Antibody substitutions against a DUF1657 domain-containing protein

The target, a DUF1657 domain-containing protein, has this sequence: MTVQSDLKKALASAQSALGSYSTFAESTQDQSAKQMFQQMAQDMQRHIDQLNSRLSYIEKNNPLNQQ

The starting antibody Fv has these heavy-chain and light-chain variable domains: VH: QVQLVQSGAEVKKPGSSVKVSCKASGGSFIDDIISWVRQAPGQGLEWMGWILPYTGTANYAQKFQGRVIITADESSNTAYMELNSLKSEDTAVYYCAKLSNKIIDGDSSTTVWALDIWGQGTMVTVSS VL: DIVLTQTPLSLPVSLGDQASISCRSSQSLLNSNGNTFFHWYLQKPGQSPKLLIYKVSNRLSGVPDRFSGSGSGTDFTLKISRVEAEDLGVYFCSQNRQPLRTTFGAGTKLELK

Co-folded model of the target and the binder:
């Protein structure tokens, strides 16, 4: 239970960071900074994929003794 | 599965504001992203913005920047969209939808980013 | 923003026909990690849109196998092998190349001749 809660919080934080970088990429006029924020958003996407994979594994294996 | 239930239809005068609610039930709201999409009569879909209820972080389409406020109340599992300074061209059906980072349709080791669950829509009519 | 151009905007059919709907993106939708966040929705008369196909070609559970999605990069197609009355409505393509920012095509109305 604690692990699942920590993973959900991490997922929400990663989604918030992804949202911020995507917003900055949209609003920034400097092309090198725009490319930087786009790359940072892609990096956050990879983190989100890892977190989702772990959460899905835990949910399918629903062990009551998760640590 | 999660359901999104929206508030009822509204008739508004130009210059006023409307606040539409979207209540989630049957699942966790905290790690979802709620998007708002509108559809004028006989027209297509227009994305307005999103909110991450856990952090309160919201973002808006440029067209609506300055007129729309999207909020959430985590304790009631409800998101809100407020549109100010209404004009007749704001007459539309307003939808909330869940922007899913995964689909419960198999292994979800990868993110999808699709609007998989939609509210029933709220008709907002702006007329003098 | 990325613009999606759907063709045709209106597609009159007879029941049993094959139907094909095209969606073209102003930019490639292929992400660096190999994902293509491109989706199809169906909106039946008087209803909310419903997700039909996600990530180009994946049918959501309960969607009949007469629906198929294909494409890559900038060009995408939805095909219906044998149109049934329940398939009538407006089809929208969408993209989330920037994951939280959605754009839609203008829609294709599938209707009886």
């Amino acid at each position: 239970m604690t692990v699942q809660s920590d993973l959900k919080k991490a997922l929400a934080s990663a989604q918030s960071a992804l949202g911020s970088y995507s917003t900055f990429a949209e609003s920034t006029q400097d092309q090198s900074a725009k490319q930087m924020f786009q790359q940072m958003a892609q990096d956050m996407q990879r983190h989100i994929d890892q977190l989702n994979s772990r959460l899905s594994y835990i949910e399918k294996n629903n062990p009551l003794n998760q640590q | 599965q999660v359901q999104l239930v929206q508030s009822g239809a509204e008739v508004k005068k130009p210059g006023s504001s409307v606040k539409v609610s979207c209540k989630a039930s049957g699942g966790s709201f905290i790690d979802d992203i709620i998007s708002w999409v509108r559809q004028a009569p006989g027209q297509g879909l227009e994305w307005m913005g999103w909110i991450l209820p856990y952090t309160g972080t919201a973002n808006y389409a440029q067209k609506f920047q300055g007129r729309v406020i999207i909020t959430a109340d985590e304790s009631s599992n409800t998101a809100y969209m407020e549109l100010n300074s209404l004009k007749s061209e704001d007459t539309a059906v307003y939808y909330c939808a869940k922007l899913s980072n995964k689909i419960i349709d198999g292994d979800s080791s990868t993110t999808v980013w699709a609007l998989d669950i939609w509210g029933q829509g709220t008709m907002v009519t702006v007329s003098s | 923003d990325i613009v999606l151009t759907q063709t045709p905007l209106s597609l009159p059919v007879s029941l049993g026909d094959q139907a094909s709907i095209s969606c073209r993106s102003s930019q490639s939708l292929l992400n660096s990690n190999g994902n293509t966040f491109f989706h199809w929705y169906l909106q039946k008369p008087g209803q909310s849109p419903k997700l039909l196909i996600y990530k180009v070609s994946n049918r959501l559970s309960g969607v009949p196998d007469r629906f198929s999605g294909s494409g890559s990069g900038t060009d995408f197609t939805l095909k219906i092998s044998r149109v049934e009355a329940e398939d009538l409505g407006v089809y929208f393509c969408s993209q989330n190349r920037q994951p939280l920012r959605t754009t839609f095509g203008a829609g294709t109305k599938l209707e009886l001749k």

The site covers two helical stretches of the target, Ser5 to Glu26 and Gln45 to Lys60. It mixes small residues (Ala12, Ser16, Gly19), hydrophobic ones (Leu11, Leu18, Ile48, Leu55) and polar or charged ones (Gln15, Asp49, Asn52, Glu59). Numbering runs sequentially along each chain and follows no antibody scheme. Every structure here, and every gain, loss or unchanged result, is a computational estimate rather than a measurement.

1. Q: What happens when the starting design takes heavy-chain isoleucine 33 to leucine, heavy-chain serine 108 to threonine and light-chain serine 32 to lysine?

A: The predicted effect is neutral, and the starting design stays. Heavy-chain Leu33 loses the contact isoleucine makes with target Gln15, and Thr108 keeps only the backbone one of two hydrogen bonds to target Ser56. Light-chain Lys32 rests against target Gln42, which serine only grazes, and heavy-chain Asp31 gains a salt bridge to target Lys8. Gains and losses may cancel.

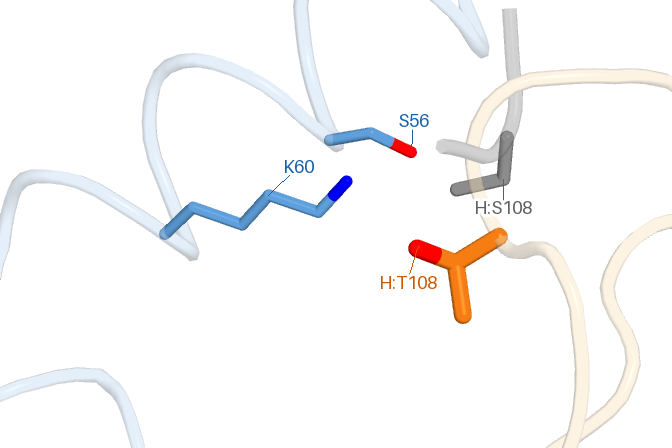
Heavy-chain serine 108 to threonine near target Ser56 and Lys60, with the old side chain gray, the new one orange and target residues blue. In every panel, a dashed line is a polar contact in that particular model; a bond that most other predictions lack is treated as absent in the text.

2. Q: How does heavy-chain lysine 102 to tyrosine, in CDR-H3, compare with the starting design?

A: Predicted binding is stronger, making this the best design so far. Lysine hardly reaches target Asn52 and Glu59, whereas tyrosine lies against Asn52. A broad ring probably covers this helix better than a thin, flexible side chain. Nearby, heavy-chain Asp107 gains a backbone hydrogen bond to target Lys60, while heavy-chain Ser108 loses one to target Ser56.

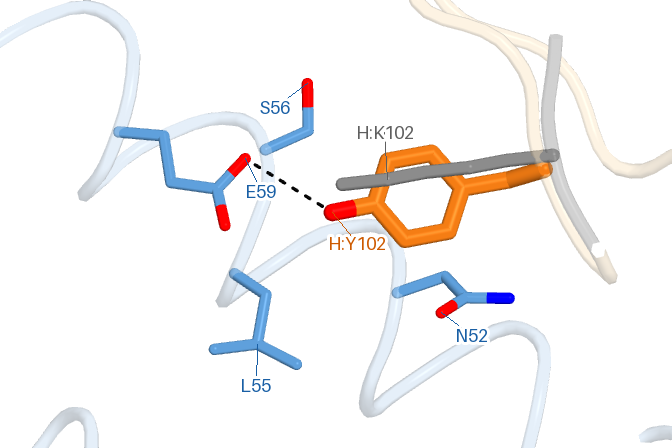
Heavy-chain lysine 102 to tyrosine, with target Asn52, Leu55, Ser56 and Glu59.

3. Q: With heavy-chain Tyr102 in place, what does light-chain serine 32 to threonine do?

A: Predicted binding is about the same, so serine remains. In the best design so far it forms a hydrogen bond with target Gln42, and threonine trades that for simple packing. This contact at the edge of the site seems undemanding.

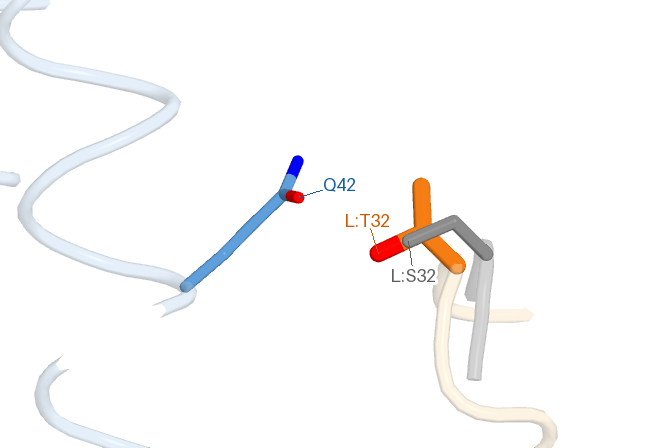
Light-chain serine 32 to threonine, with target Gln42.

4. Q: What is the effect of heavy-chain aspartate 31 to tyrosine, in CDR-H1?

A: The substitution is expected to help and is carried forward. Aspartate touches target Leu11, while tyrosine settles against target Lys8 and Lys9, which heavy-chain Ile30 no longer contacts. Lysine's long hydrocarbon stem plausibly suits an aromatic ring. CDR-H3 may contribute too, since heavy-chain Asn101 now packs against target Leu11 and Asn52, and heavy-chain Tyr102 reaches target Leu55.

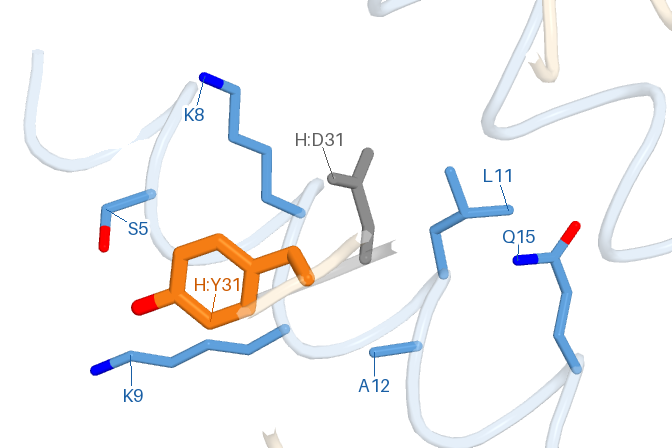
Heavy-chain aspartate 31 to tyrosine, with target Ser5, Lys8, Lys9, Leu11, Ala12 and Gln15.

5. Q: What follows from combining heavy-chain phenylalanine 29 to isoleucine, heavy-chain leucine 52 to isoleucine and light-chain asparagine 31 to aspartate?

A: The predicted effect is positive, and all three enter the best design so far. Heavy-chain Ile52 keeps leucine's contacts with target Ala12 and Gln15 and adds Ser16. Heavy-chain Trp50 gains contact with target Gly19, although heavy-chain Thr57 loses its hydrogen bond to Ser16. The other two substituted positions have no lasting target contact before or after. A closer fit over these small residues is plausible, but no single substitution can be credited.

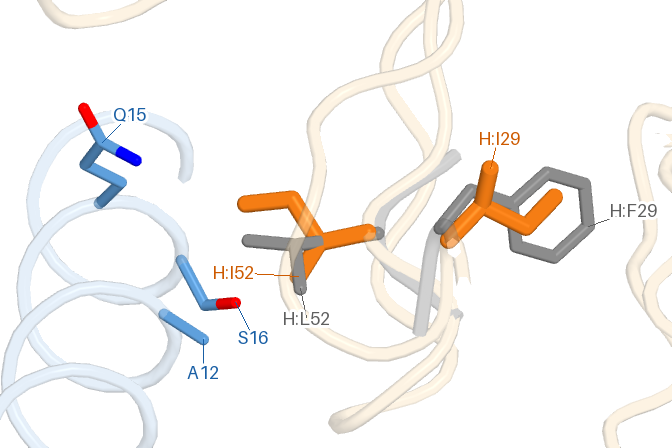
Heavy-chain leucine 52 to isoleucine and phenylalanine 29 to isoleucine, with target Ala12, Gln15 and Ser16.

6. Q: How does the design respond to heavy-chain tyrosine 102 to glutamate?

A: Predicted binding is much weaker, so tyrosine stays. In the best design so far, its ring spans target Asn52, Leu55, Ser56 and Glu59, with a hydrogen bond to Glu59. Glutamate keeps only the Asn52 contact and may be repelled by Glu59. As oppositely charged lysine also trails tyrosine, the ring's coverage probably matters more than charge alone.

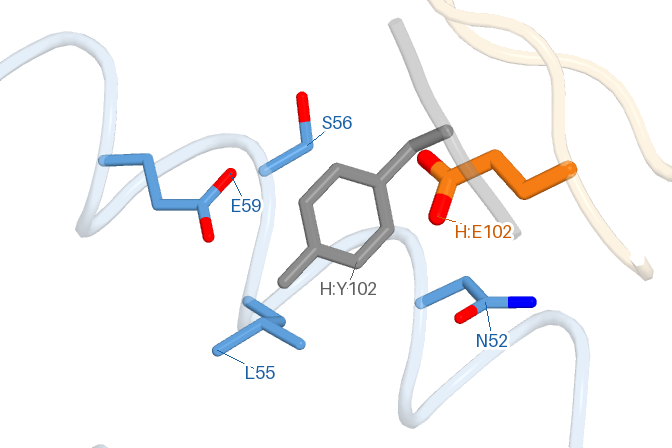
Heavy-chain tyrosine 102 to glutamate, with target Asn52, Leu55, Ser56 and Glu59.

7. Q: What does heavy-chain threonine 111 to tyrosine do in CDR-H3?

A: It is expected to hurt badly and is dropped. Threonine makes hydrogen bonds to target Asp49 and Asn52, whereas tyrosine merely leans on them. Heavy-chain Trp113 also loses its hydrogen bond to target Gln15 and its packing with Gln45. The position appears to need a compact hydroxyl side chain, with a ring disturbing the neighbors.

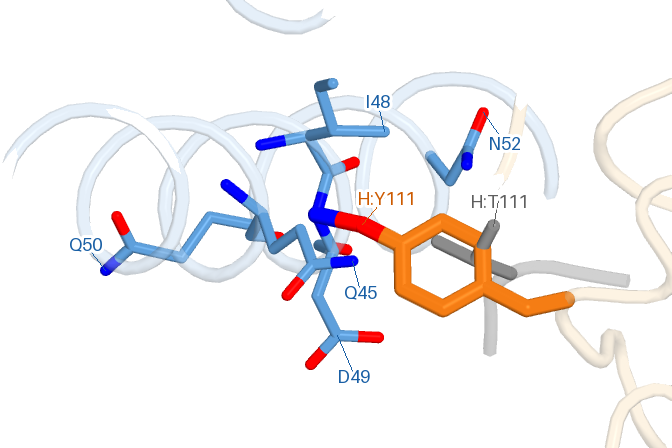
Heavy-chain threonine 111 to tyrosine, with target Gln45, Ile48, Asp49, Gln50 and Asn52.

8. Q: What comes of heavy-chain serine 109 to leucine?

A: The predicted effect is strongly negative, and serine is kept. Serine only brushes target Ser53 and Ser56. Leucine packs against target Asn52, but heavy-chain Asn101 loses its packing with Asn52 and Leu11, and heavy-chain Ile52 leaves target Ala12. The hydrophobic newcomer may displace more useful contacts around this polar patch.

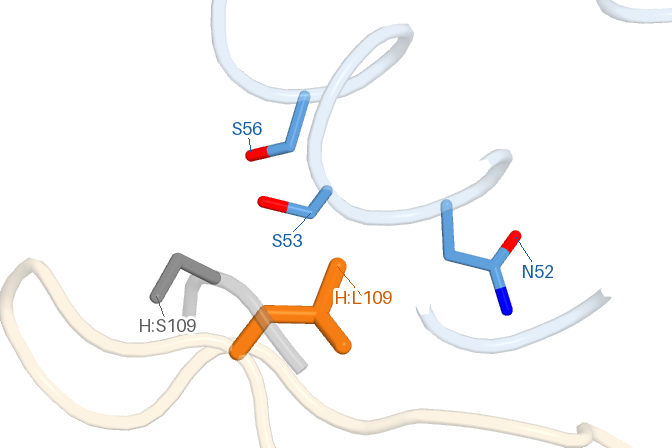
Heavy-chain serine 109 to leucine, with target Asn52, Ser53 and Ser56.

9. Q: How does heavy-chain asparagine 101 to tryptophan fare?

A: Predicted binding is far weaker, so asparagine remains. It touches target Leu11 and Asn52, bridging the two helices, and forms a hydrogen bond with Asn52. Tryptophan extends the packing to target Gln15 and Leu55 but lacks that bond. Neighboring heavy-chain Tyr102 loses its Leu55 contact and its hydrogen bond to target Glu59, suggesting that the two rings compete for room.

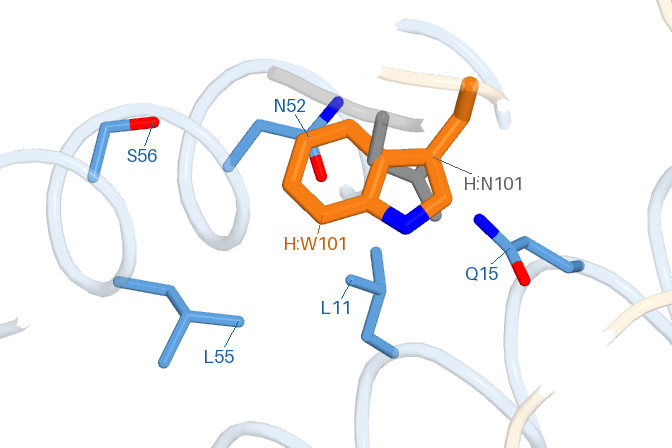
Heavy-chain asparagine 101 to tryptophan, with target Leu11, Gln15, Asn52, Leu55 and Ser56.

10. Q: What is the result of light-chain phenylalanine 37 to isoleucine, in CDR-L1?

A: This substitution is expected to hurt and is not kept. Phenylalanine only grazes target Gln45, and isoleucine makes no consistent contact, which hardly explains the loss. However, heavy-chain Thr111 and Trp113 lose hydrogen bonds to target Asn52 and Gln15, respectively, though Trp113 gains one to Gln45. The ring may hold CDR-H3 in position.

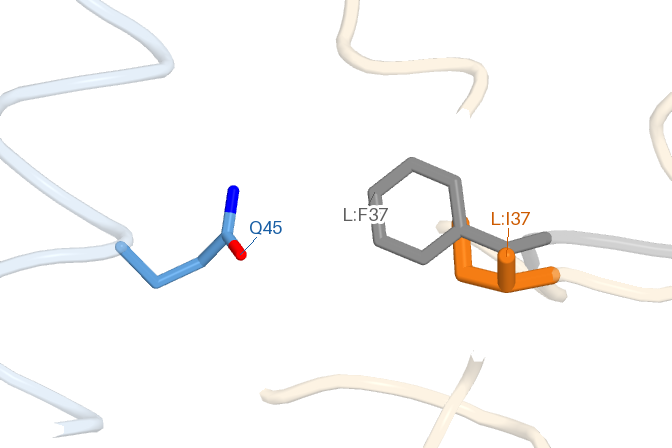
Light-chain phenylalanine 37 to isoleucine, with target Gln45.

11. Q: What does light-chain arginine 101 to serine change?

A: The predicted effect is neutral, and arginine stays. Its salt bridge to target Glu26 disappears, with serine making no stable contact, and light-chain Asn33 loses its hydrogen bond to target Asp49. The salt bridge may be worth little because it lies at the rim, where water can compete for both charges.

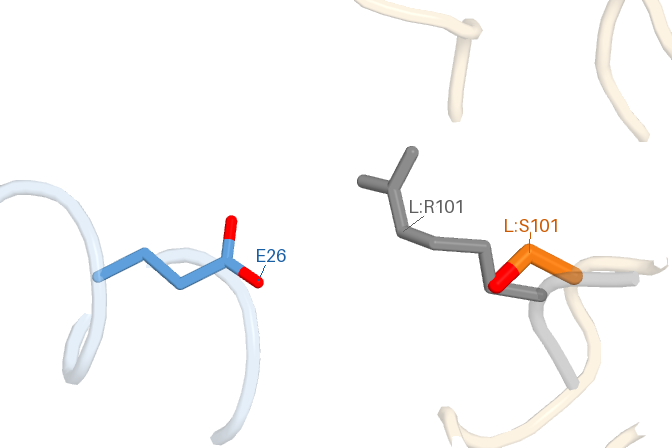
Light-chain arginine 101 to serine, with target Glu26.

12. Q: How does heavy-chain threonine 57 to valine, in CDR-H2, compare?

A: Predicted binding is essentially unchanged, and threonine is retained. Both side chains rest against target Ser16. They have nearly the same shape, and the threonine hydroxyl has no bond to Ser16 left to lose, so shape probably suffices.

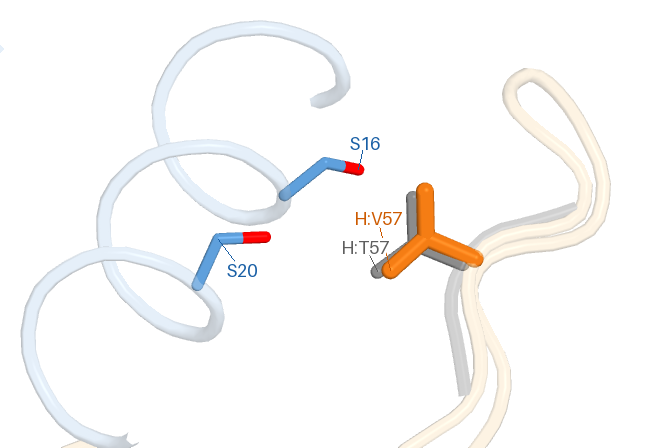
Heavy-chain threonine 57 to valine, with target Ser16 and Ser20.

13. Q: What happens with heavy-chain tyrosine 54 to glutamate, light-chain aspartate 31 to isoleucine and light-chain asparagine 33 to aspartate together?

A: The set is expected to hurt considerably and is discarded. Heavy-chain Tyr54 covers target Lys9 and Ala12, while glutamate scarcely reaches Ala12. Light-chain Asp33 replaces a hydrogen bond to target Asp49 with a nearby like charge. Neither residue at light-chain position 31 has a lasting target contact. Lost packing and repulsion are both plausible causes, and this design cannot separate them.

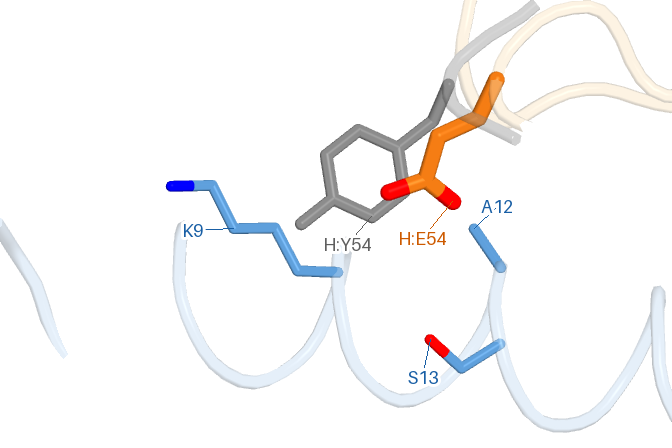
Heavy-chain tyrosine 54 to glutamate, with target Lys9, Ala12 and Ser13.

14. Q: What is the combined effect of heavy-chain serine 109 to asparagine, heavy-chain tryptophan 113 to arginine and light-chain phenylalanine 37 to leucine?

A: The predicted effect is negative, so none is adopted. Heavy-chain Asn109 gains hydrogen bonds to target Ser53 and Ser56. But heavy-chain Arg113 offers only a hydrogen bond to target Gln45, where tryptophan bonds to Gln15 and packs against Leu18, Gln45 and Ile48. Light-chain Leu37 loses phenylalanine's faint contact with Gln45. Removing the two rings may outweigh the new bonds, though the individual effects are unknown.

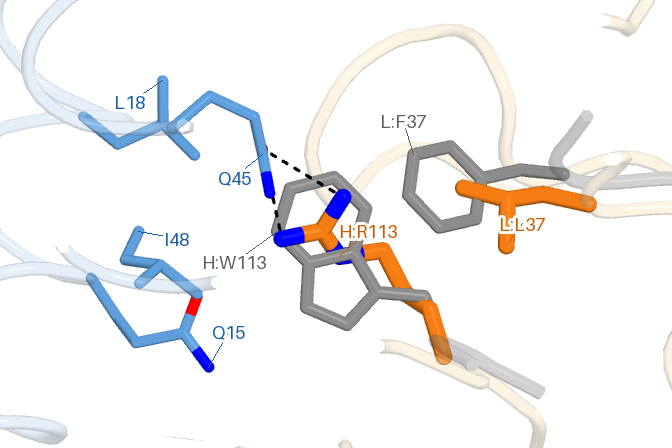
Heavy-chain tryptophan 113 to arginine and light-chain phenylalanine 37 to leucine, with target Gln15, Leu18, Gln45 and Ile48.

15. Q: What does light-chain asparagine 35 to phenylalanine do?

A: It is expected to make little difference, and asparagine stays. A hydrogen bond to target Asp49 gives way to packing against the same residue. Asp49 has other partners in heavy-chain Thr111 and light-chain Asn33, which may make this bond dispensable.

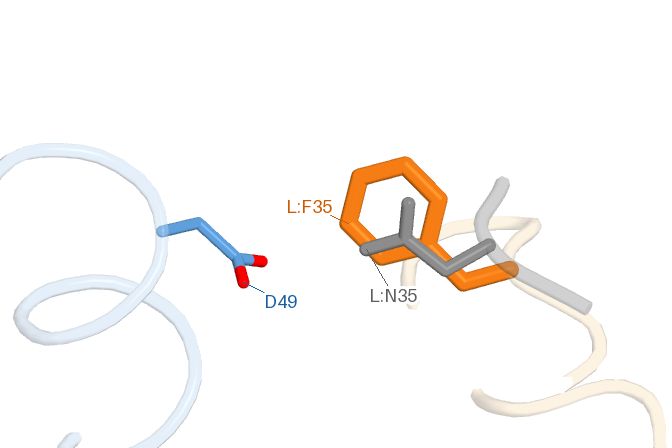
Light-chain asparagine 35 to phenylalanine, with target Asp49.

The best overall is design 5, which carries heavy-chain Ile29, Tyr31, Ile52 and Tyr102 and light-chain Asp31. Its predicted binding is much stronger than that of the starting design, and its interface is modelled with confidence.

Its sequence is: VH: QVQLVQSGAEVKKPGSSVKVSCKASGGSIIYDIISWVRQAPGQGLEWMGWIIPYTGTANYAQKFQGRVIITADESSNTAYMELNSLKSEDTAVYYCAKLSNYIIDGDSSTTVWALDIWGQGTMVTVSS VL: DIVLTQTPLSLPVSLGDQASISCRSSQSLLDSNGNTFFHWYLQKPGQSPKLLIYKVSNRLSGVPDRFSGSGSGTDFTLKISRVEAEDLGVYFCSQNRQPLRTTFGAGTKLELK

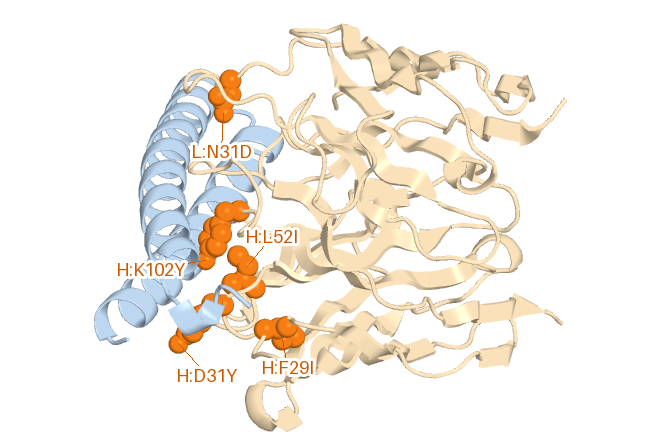
The whole final complex, with the target pale blue, the antibody pale orange and side chains that differ from the start as orange spheres.

Against this target, the predictions favor an interface carried mainly by the heavy chain. Tyrosine suits heavy-chain position 31, over target Lys8 and Lys9, and position 102, along target Asn52 to Glu59. Designs containing several substitutions also point, less firmly, to heavy-chain Tyr54 and Ile52 around target Ala12, and heavy-chain Trp113 against target Leu18 and Ile48.

Near target Asp49 and Asn52, the predictions favor compact polar side chains: heavy-chain Asn101, Ser109 and Thr111. Light-chain Phe37 is worth keeping, apparently as support. Light-chain positions 32, 35 and 101 and heavy-chain position 57 tolerate the substitutions tried. The predictions argue against large hydrophobic residues that crowd target Asn52, against giving up well-placed rings, and probably against acidic side chains facing target Asp49 or Glu59.